Target, a DUF1798 domain-containing protein from Staphylococcus: MDTMLINDLINELHTIEDRYNIVKNSETNYDFYEVVYPYSQAIDTKLENLIKLKPQIIQLSYMNANKFDLLIKSYKELSVDCHFYRTSKKLFNEKLKAVNYDLNYIYQTIEG

Starting design, a 66-residue minibinder: NEEEEELEELLRAYAKMYHRLAARIRKRARENGDAEQARKELKFAKRVMDILMEDLEEMLEEEEEQ

Predicted complex (target, then binder):
């Protein structure tokens, strides 16, 4: 199972958090065409590769199909949410923490 | 009340953003002659709006729990 992909997604959460902090402090949204769209496309590509590992990931004791689907959904939402200053800080942080927790669980469990 | 005014402000801001994005997509489609790319961009714009609207629904549910 490819742990490099999972570690890459964990590290990418830092970029997501940084973008949100910038937009929240500046109250200036990112450009749709130059920033939001290409970023979300890159994230979708990474997530499609993670989805290929779903059969193995949902076998882990803390995981199941519903939790995995929520992880994917939440990551996709974060990749958009982080670009809008009107995104609720509470909602953003809750999604970020949940996604980070799940990805670290998967990573640690696979690494053993 | 103040919470209803904040919700209406957010809805107006998101509607304005979507309208501007749709207009830009249509303009770029005319300039580039690429209907397939315009369709992909519009689909993504809809995805953005769906995400932001779901966030608003969640905020309303949290306020009801108080």
């Amino acid at each position: 199972m490819d742990t490099m992909l999972i570690n890459d997604l964990i590290n990418e959460l830092h970029t997501i958090e940084d973008r949100y902090n910038i937009v929240k402090n500046s109250e200036t949204n990112y450009d749709f065409y130059e920033v939001v769209y290409p970023y979300s496309q890159a994230i979708d590509t990474k997530l499609e590769n993670l989805i290929k590992l779903k059969p193995q990931i949902i076998q882990l004791s803390y995981m199941n199909a519903n939790k995995f689907d929520l992880l994917i959904k939440s990551y996709k939402e974060l990749s958009v949410d982080c670009h809008f200053y009107r995104t609720s800080k509470k909602l953003f942080n809750e999604k970020l923490k949940a996604v980070n927790y799940d990805l670290n669980y998967i990573y640690q469990t696979i690494e053993g | 009340n103040e919470e209803e005014e904040e919700l209406e402000e957010l809805l107006r801001a998101y509607a304005k953003m979507y309208h501007r994005l749709a207009a830009r997509i249509r303009k770029r489609a005319r300039e580039n002659g690429d209907a397939e790319q315009a369709r992909k961009e519009l689909k993504f714009a809809k995805r953005v709006m769906d995400i932001l609207m779901e966030d608003l629904e969640e905020m309303l549910e949290e306020e009801e729990e108080q």

The site combines an aromatic patch (target F32, Y33 and Y37), nonpolar side chains such as V80, F84 and L91, and charged ones including D44, K73, E77, D81, K90, E94 and K95. The binder's first helix lies against target loops, running from R86 and F84 to F32 and Y33. Its second helix stretches from the aromatic patch across V80 to L91. All structures and effects described here come from computational prediction, and none is measured. Each step edits the best design so far and is compared with it.

Q: What does D55M, in the binder's second helix, do?

A: Predicted affinity decreases, and the edit is dropped. Binder D55 forms a salt bridge with target K95, although it also lies near the like charge of target D81. With methionine, the binder cannot be placed reliably. The salt bridge may be worth more than relief from the repulsion.

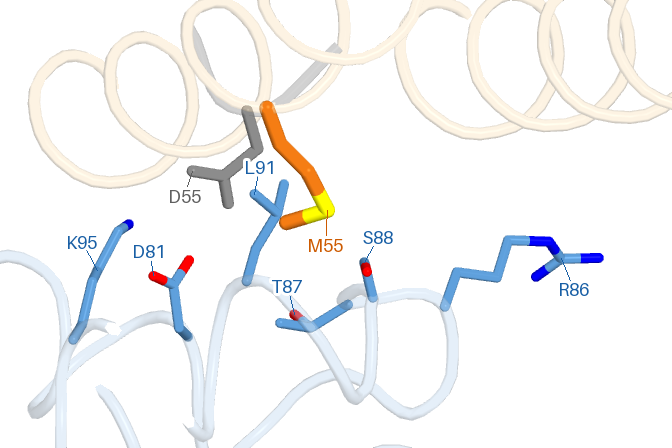
D55M laid onto the earlier design's pose, with the old side chain gray, the new one orange and target residues, including D81, L91 and K95, blue. Here and below, any dashes link polar atoms that lie close in one sampled model; the text goes by what most predictions agree on, which may be fewer bonds.

Q: How does the charge reversal R24D, in the first helix, fare?

A: It increases predicted affinity and is carried forward. Binder R24 pairs with target D31 and rests against target Y33, while aspartate keeps only the Y33 contact. Binder I25 trades a backbone hydrogen bond to Y33 for packing, and binder E41 loses its hydrogen bond to the same tyrosine. These losses do not readily explain a gain, though a shorter side chain may let the helix settle better against the ring.

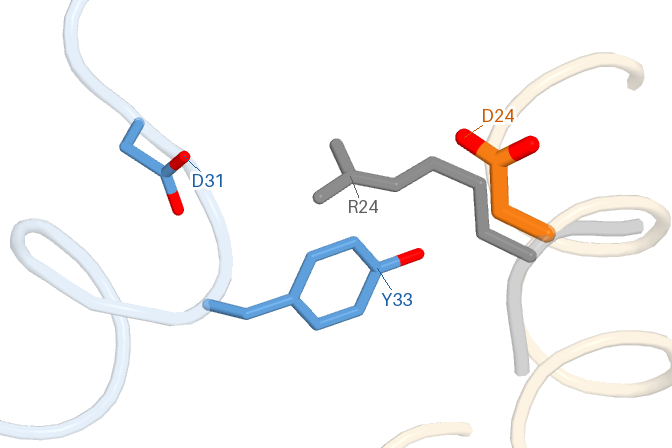
R24D beside target D31 and Y33.

Q: What follows from L21K, also in the first helix?

A: A decrease in predicted affinity follows, so leucine stays. Binder L21 lies against target F32 and makes a backbone hydrogen bond to target Y33. The lysine variant has no dependable modelled position, plausibly because a charge is costly to bury beside a phenyl ring.

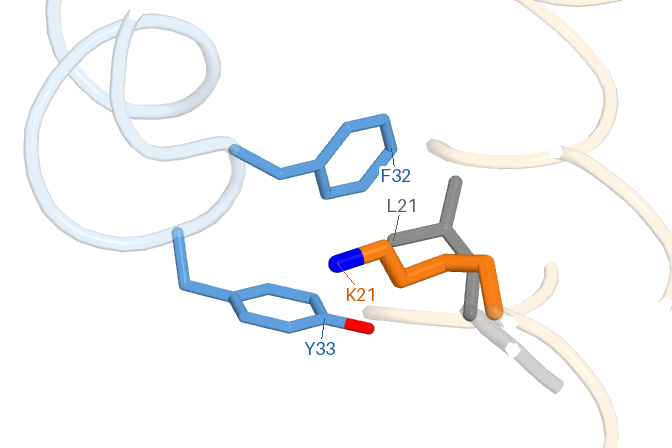
L21K with target F32 and Y33.

Q: What happens with A45L, in the second helix?

A: Predicted affinity increases, and the edit joins R24D in the best design so far. Alanine only grazes target F32, whereas leucine reaches far enough to pack against it. The larger side chain probably fills spare room and buries more nonpolar surface.

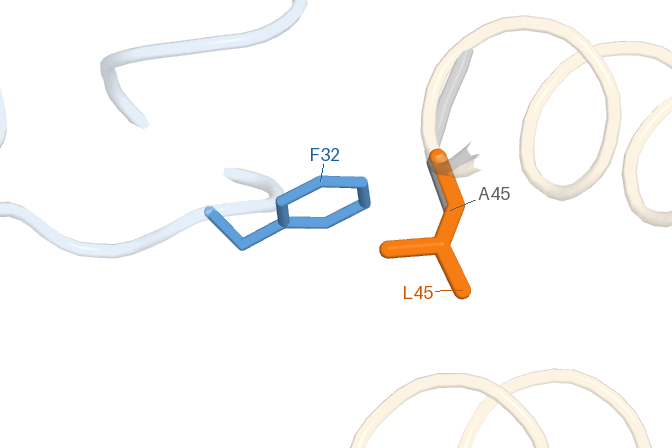
A45L next to target F32.

Q: How does the first helix take D24W?

A: Predicted affinity decreases sharply, and aspartate is retained. In the best design so far, binder D24 both touches target Y33 and hydrogen bonds to it. Tryptophan leaves the binder's placement uncertain, suggesting that its large ring cannot stand in for a compact hydrogen bond acceptor.

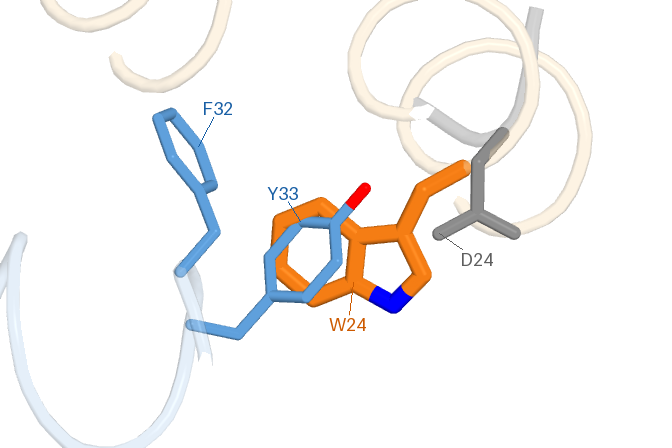
D24W laid onto the earlier design's pose, near target F32 and Y33.

Q: What is the effect of L52Y, in the second helix?

A: The step brings a large decrease in predicted affinity and is discarded. Binder L52 makes only glancing contact with target D81 and F84. Tyrosine packs against F84, and binder L21 gains a backbone hydrogen bond to target Y33. These contacts do not explain the loss, but they show that added contact need not improve a design.

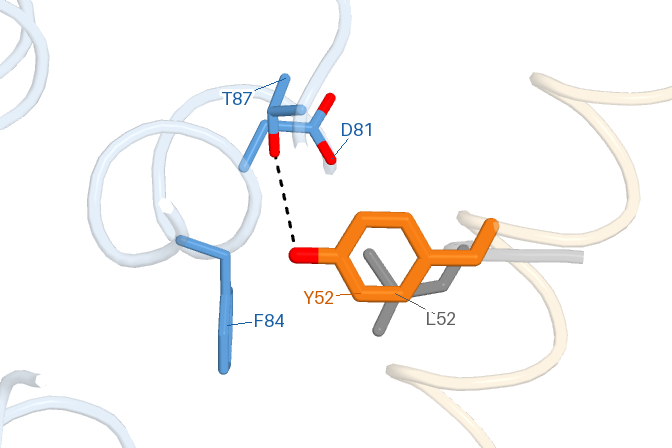
L52Y among target D81, F84 and T87.

Q: What does D55N do in the second helix?

A: It decreases predicted affinity, so aspartate remains. Asparagine replaces the repulsion from target D81 with a hydrogen bond, but gives up the salt bridge to target K95 and the packing against target L91. Since the two side chains are similar in size, this points, as D55M does, to the value of the negative charge.

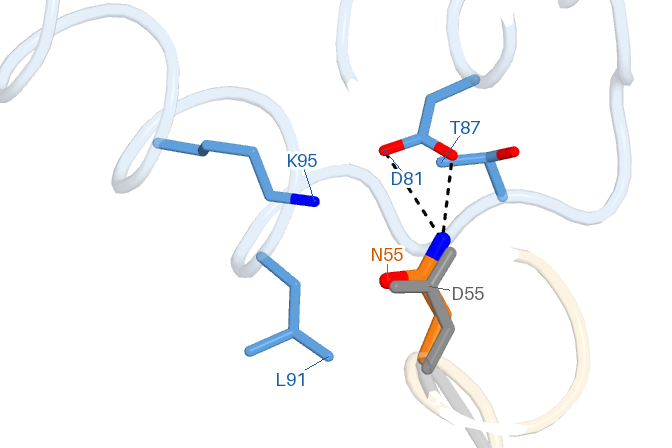
D55N with target D81, T87, L91 and K95.

Q: How does E41F, in the second helix, turn out?

A: Predicted affinity decreases greatly, and the edit is set aside. Binder E41 rests on target Y33, while the phenylalanine variant yields no trustworthy arrangement of the complex. A purely nonpolar ring apparently does not suit this position, despite the aromatic residues facing it.

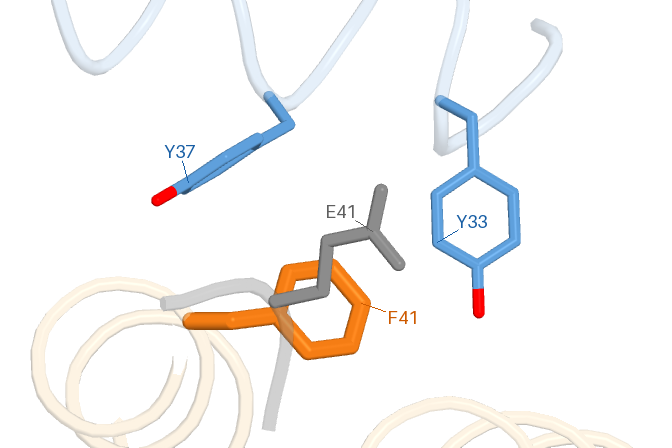
E41F facing target Y33 and Y37.

Q: What comes of making E41Y and E62Q together in the second helix?

A: Predicted affinity increases, and both edits are kept alongside R24D and A45L. Where binder E41 packs only against target Y33, tyrosine meets F32, Y33 and Y37. Binder Q62 gives up glutamate's salt bridge with target K90, but turns a repulsion from target E94 into a hydrogen bond. Either edit could be responsible. The contrast with E41F hints that tyrosine's hydroxyl matters, although no hydrogen bond from it is seen.

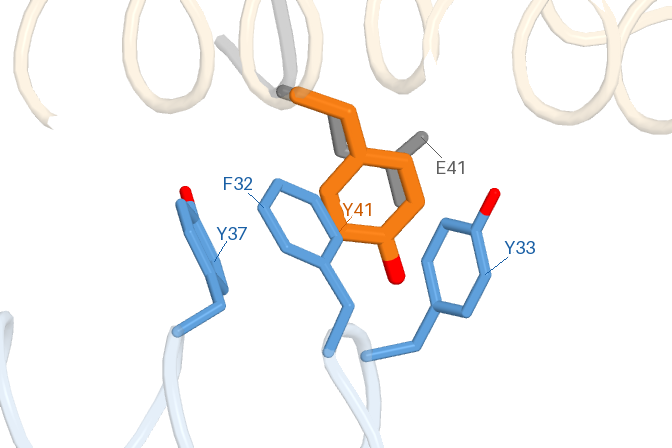
E41Y with target F32, Y33 and Y37.

Q: What does the second-helix edit D50E do?

A: Predicted affinity is essentially unchanged, and the edit is not adopted. Neither side chain keeps a consistent contact with the target, so lengthening it at the same charge presumably matters little.

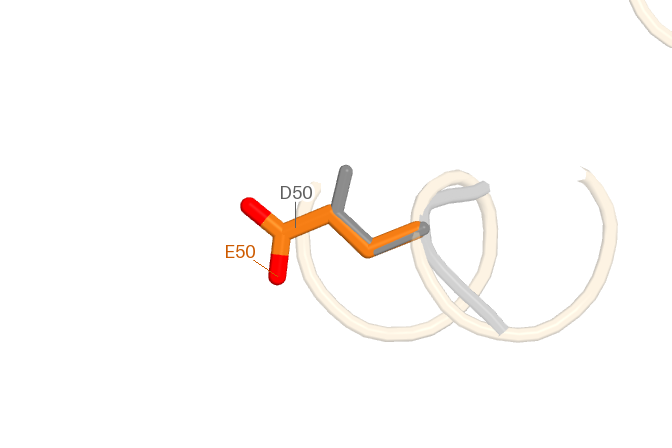
D50E, with no target residue close enough to be drawn.

Q: How does the design respond to Y41D with Q62D?

A: Its predicted affinity decreases steeply, and neither edit is kept. Binder D41 only skims target F32, Y33 and Y37, against which tyrosine packs. Binder D62 restores the salt bridge with target K90, but exchanges the hydrogen bond to target E94 for repulsion. Elsewhere, binder D24 loses its hydrogen bond to target Y33 and binder F44 leaves target V80, while binder K40 gains a backbone hydrogen bond to target Y37. Lost aromatic packing is a plausible cause, but the edits cannot be separated.

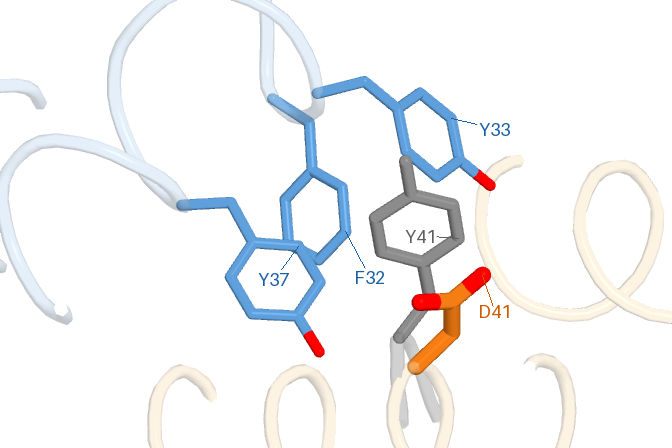
Y41D opposite target F32, Y33 and Y37.

Q: What about Y41W and L45F, a turn apart on the second helix?

A: Together they cause a large decrease in predicted affinity and are rejected. Binder W41 still meets target Y33 and Y37 but misses F32, and binder F45 scarcely reaches F32, where leucine packs. Binder Y14 also loses contact with target R86. The larger rings may fit poorly side by side, though either alone could be at fault.

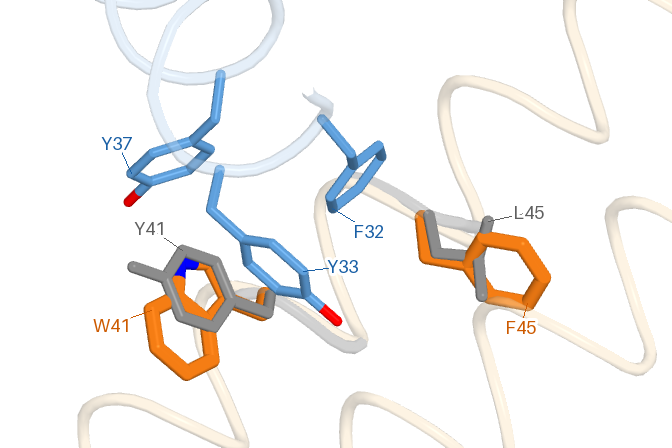
Y41W and L45F with target F32, Y33 and Y37.

Q: What results from R28Y, in the first helix?

A: Predicted affinity decreases, leaving arginine in place. Binder R28 lies against target Y33, whereas tyrosine finds no lasting partner. The hydrogen bond from binder D24 to Y33 also disappears, as does the packing of binder Y41 on target F32. Arginine may therefore help hold this region in position.

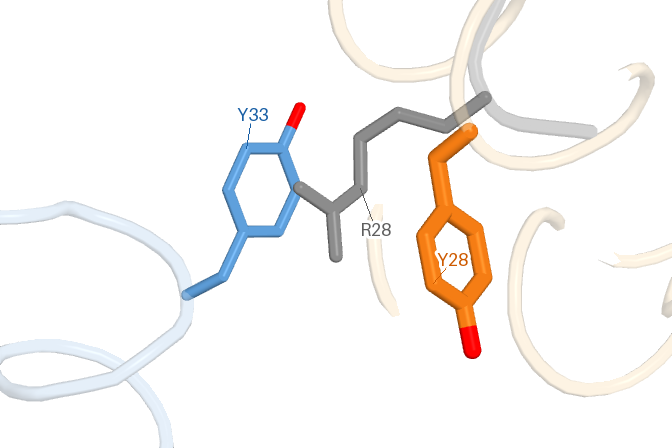
R28Y near target Y33.

Q: How do I51Q and D55F fare together in the second helix?

A: They decrease predicted affinity substantially, and both are dropped. Binder I51 contacts target E77 and V80, while glutamine keeps only E77. Binder F55 packs against target D81, T87, L91 and F92 and removes aspartate's repulsion from E77 and D81, but forfeits the K95 salt bridge. The result fits the other edits at position 55, though losing the V80 contact may also contribute.

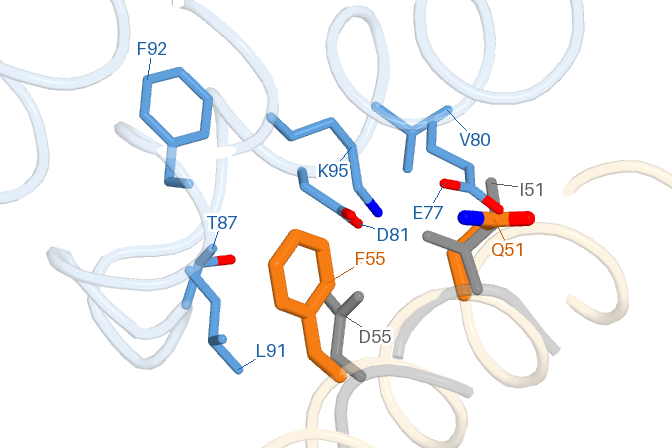
I51Q and D55F amid target residues including E77, V80, D81, L91 and K95.

Q: What does D24I do in the first helix?

A: Predicted affinity decreases by a wide margin, so aspartate stays. Isoleucine's side chain cannot make binder D24's hydrogen bond to target Y33, and the variant has no reliable placement. Taken with R24D and D24W, this suggests a preference for a small, polar, perhaps specifically acidic residue.

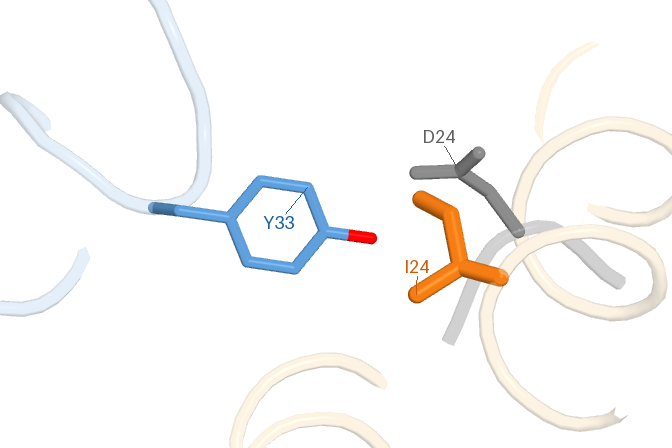
D24I laid onto the earlier design's pose, beside target Y33.

Q: What is the outcome of R28W, a turn further along?

A: Predicted affinity decreases, and the edit is not kept. Like tyrosine, tryptophan loses arginine's packing against target Y33 and makes no stable contact in return. A long, flexible side chain may reach that ring more easily than a rigid aromatic one.

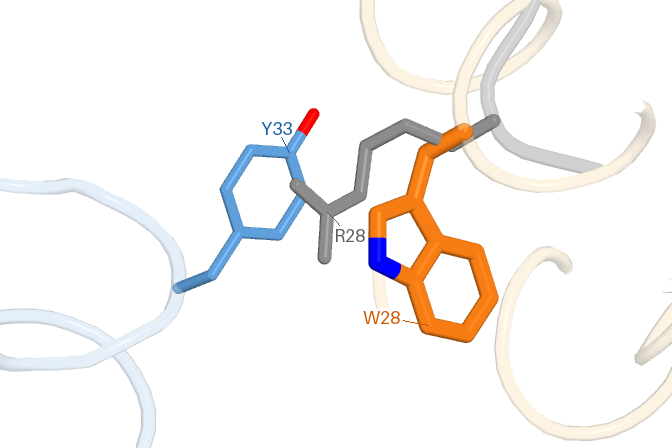
R28W with target Y33.

Q: What happens when R28M in the first helix is combined with R47P in the second?

A: There is a large decrease in predicted affinity, and both edits are discarded. They replace binder R28, which rests on target Y33, and binder R47, which hydrogen bonds to target S40 and forms a salt bridge with target D44. The resulting complex cannot be modelled with confidence. Proline cannot make those polar contacts and tends to disrupt helices, but its share of the loss is unknown.

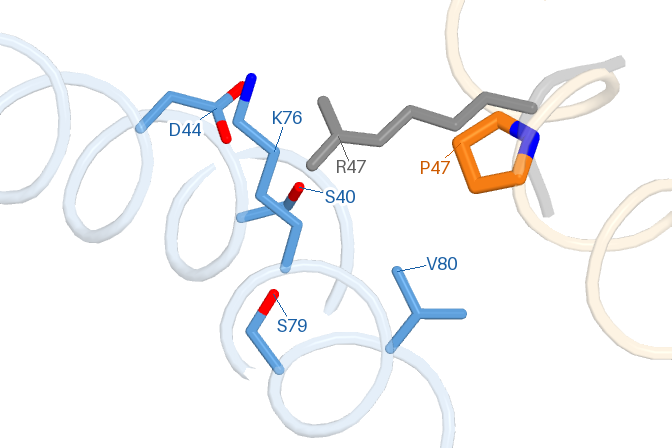
R47P laid onto the earlier design's pose, with target residues including S40 and D44.

Q: How do K16A and H19E, both in the first helix, affect the design?

A: Predicted affinity stays about the same, and the best design so far stands. Neither position engages the target consistently, before or after. Binder E58 loses its packing against target L91, with no evident net cost.

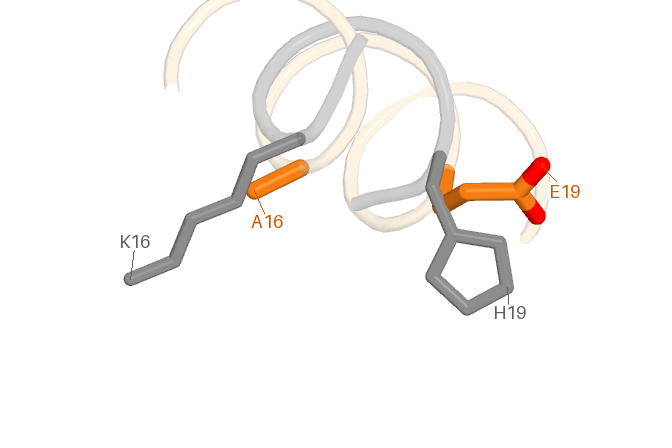
K16A and H19E, with no target residue near enough to be drawn.

The best design overall carries R24D, E41Y, A45L and E62Q. Its predicted affinity is far higher than that of the starting design, and its interface is modelled with confidence.

Final design: NEEEEELEELLRAYAKMYHRLAADIRKRARENGDAEQARKYLKFLKRVMDILMEDLEEMLEQEEEQ

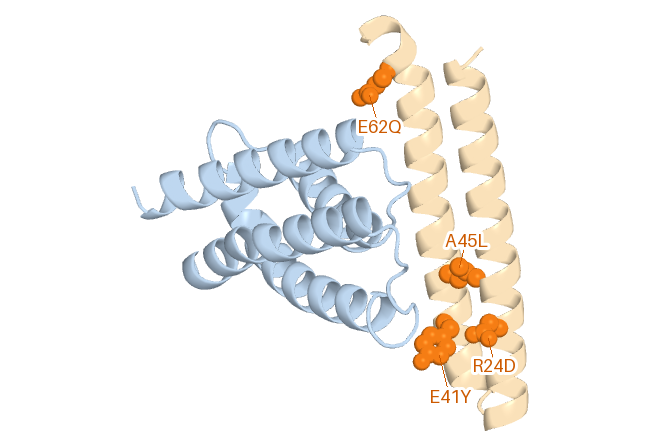
The whole final complex, with the target pale blue, the binder pale orange and the side chains that differ from the start as orange spheres.

The predictions favor a binder that fits closely around target F32, Y33 and Y37. On the binder, that means leucines at 21 and 45 against F32, and a short hydrogen-bonding aspartate at 24 that joins I25 and R28 around Y33. Tyrosine at 41, spanning the aromatic patch, is favored in combination with glutamine at 62, which hydrogen bonds to target E94. At binder position 55, the predictions favor a negative charge facing target K95, even with acidic target residues nearby.

The rest of the modelled interface is not tested by single edits. Binder L10, A13 and Y14 pack against target R86, while nonpolar binder M17, F44, V48 and I51 cover the surface around target V80 and F84. Binder E58 and M59 meet target L91, and binder R47 and E54 pair with target D44 and K73, respectively.

The predictions argue against lysine at binder position 21, bulky nonpolar residues at 24, aromatic rings at 28, phenylalanine at 41, tyrosine at 52 and loss of the charge at 55. Paired edits also cast doubt on aspartate or tryptophan at 41, phenylalanine at 45, proline at 47, glutamine at 51 and aspartate at 62. The edits at 16, 19 and 50, which lie off the interface, make little predicted difference.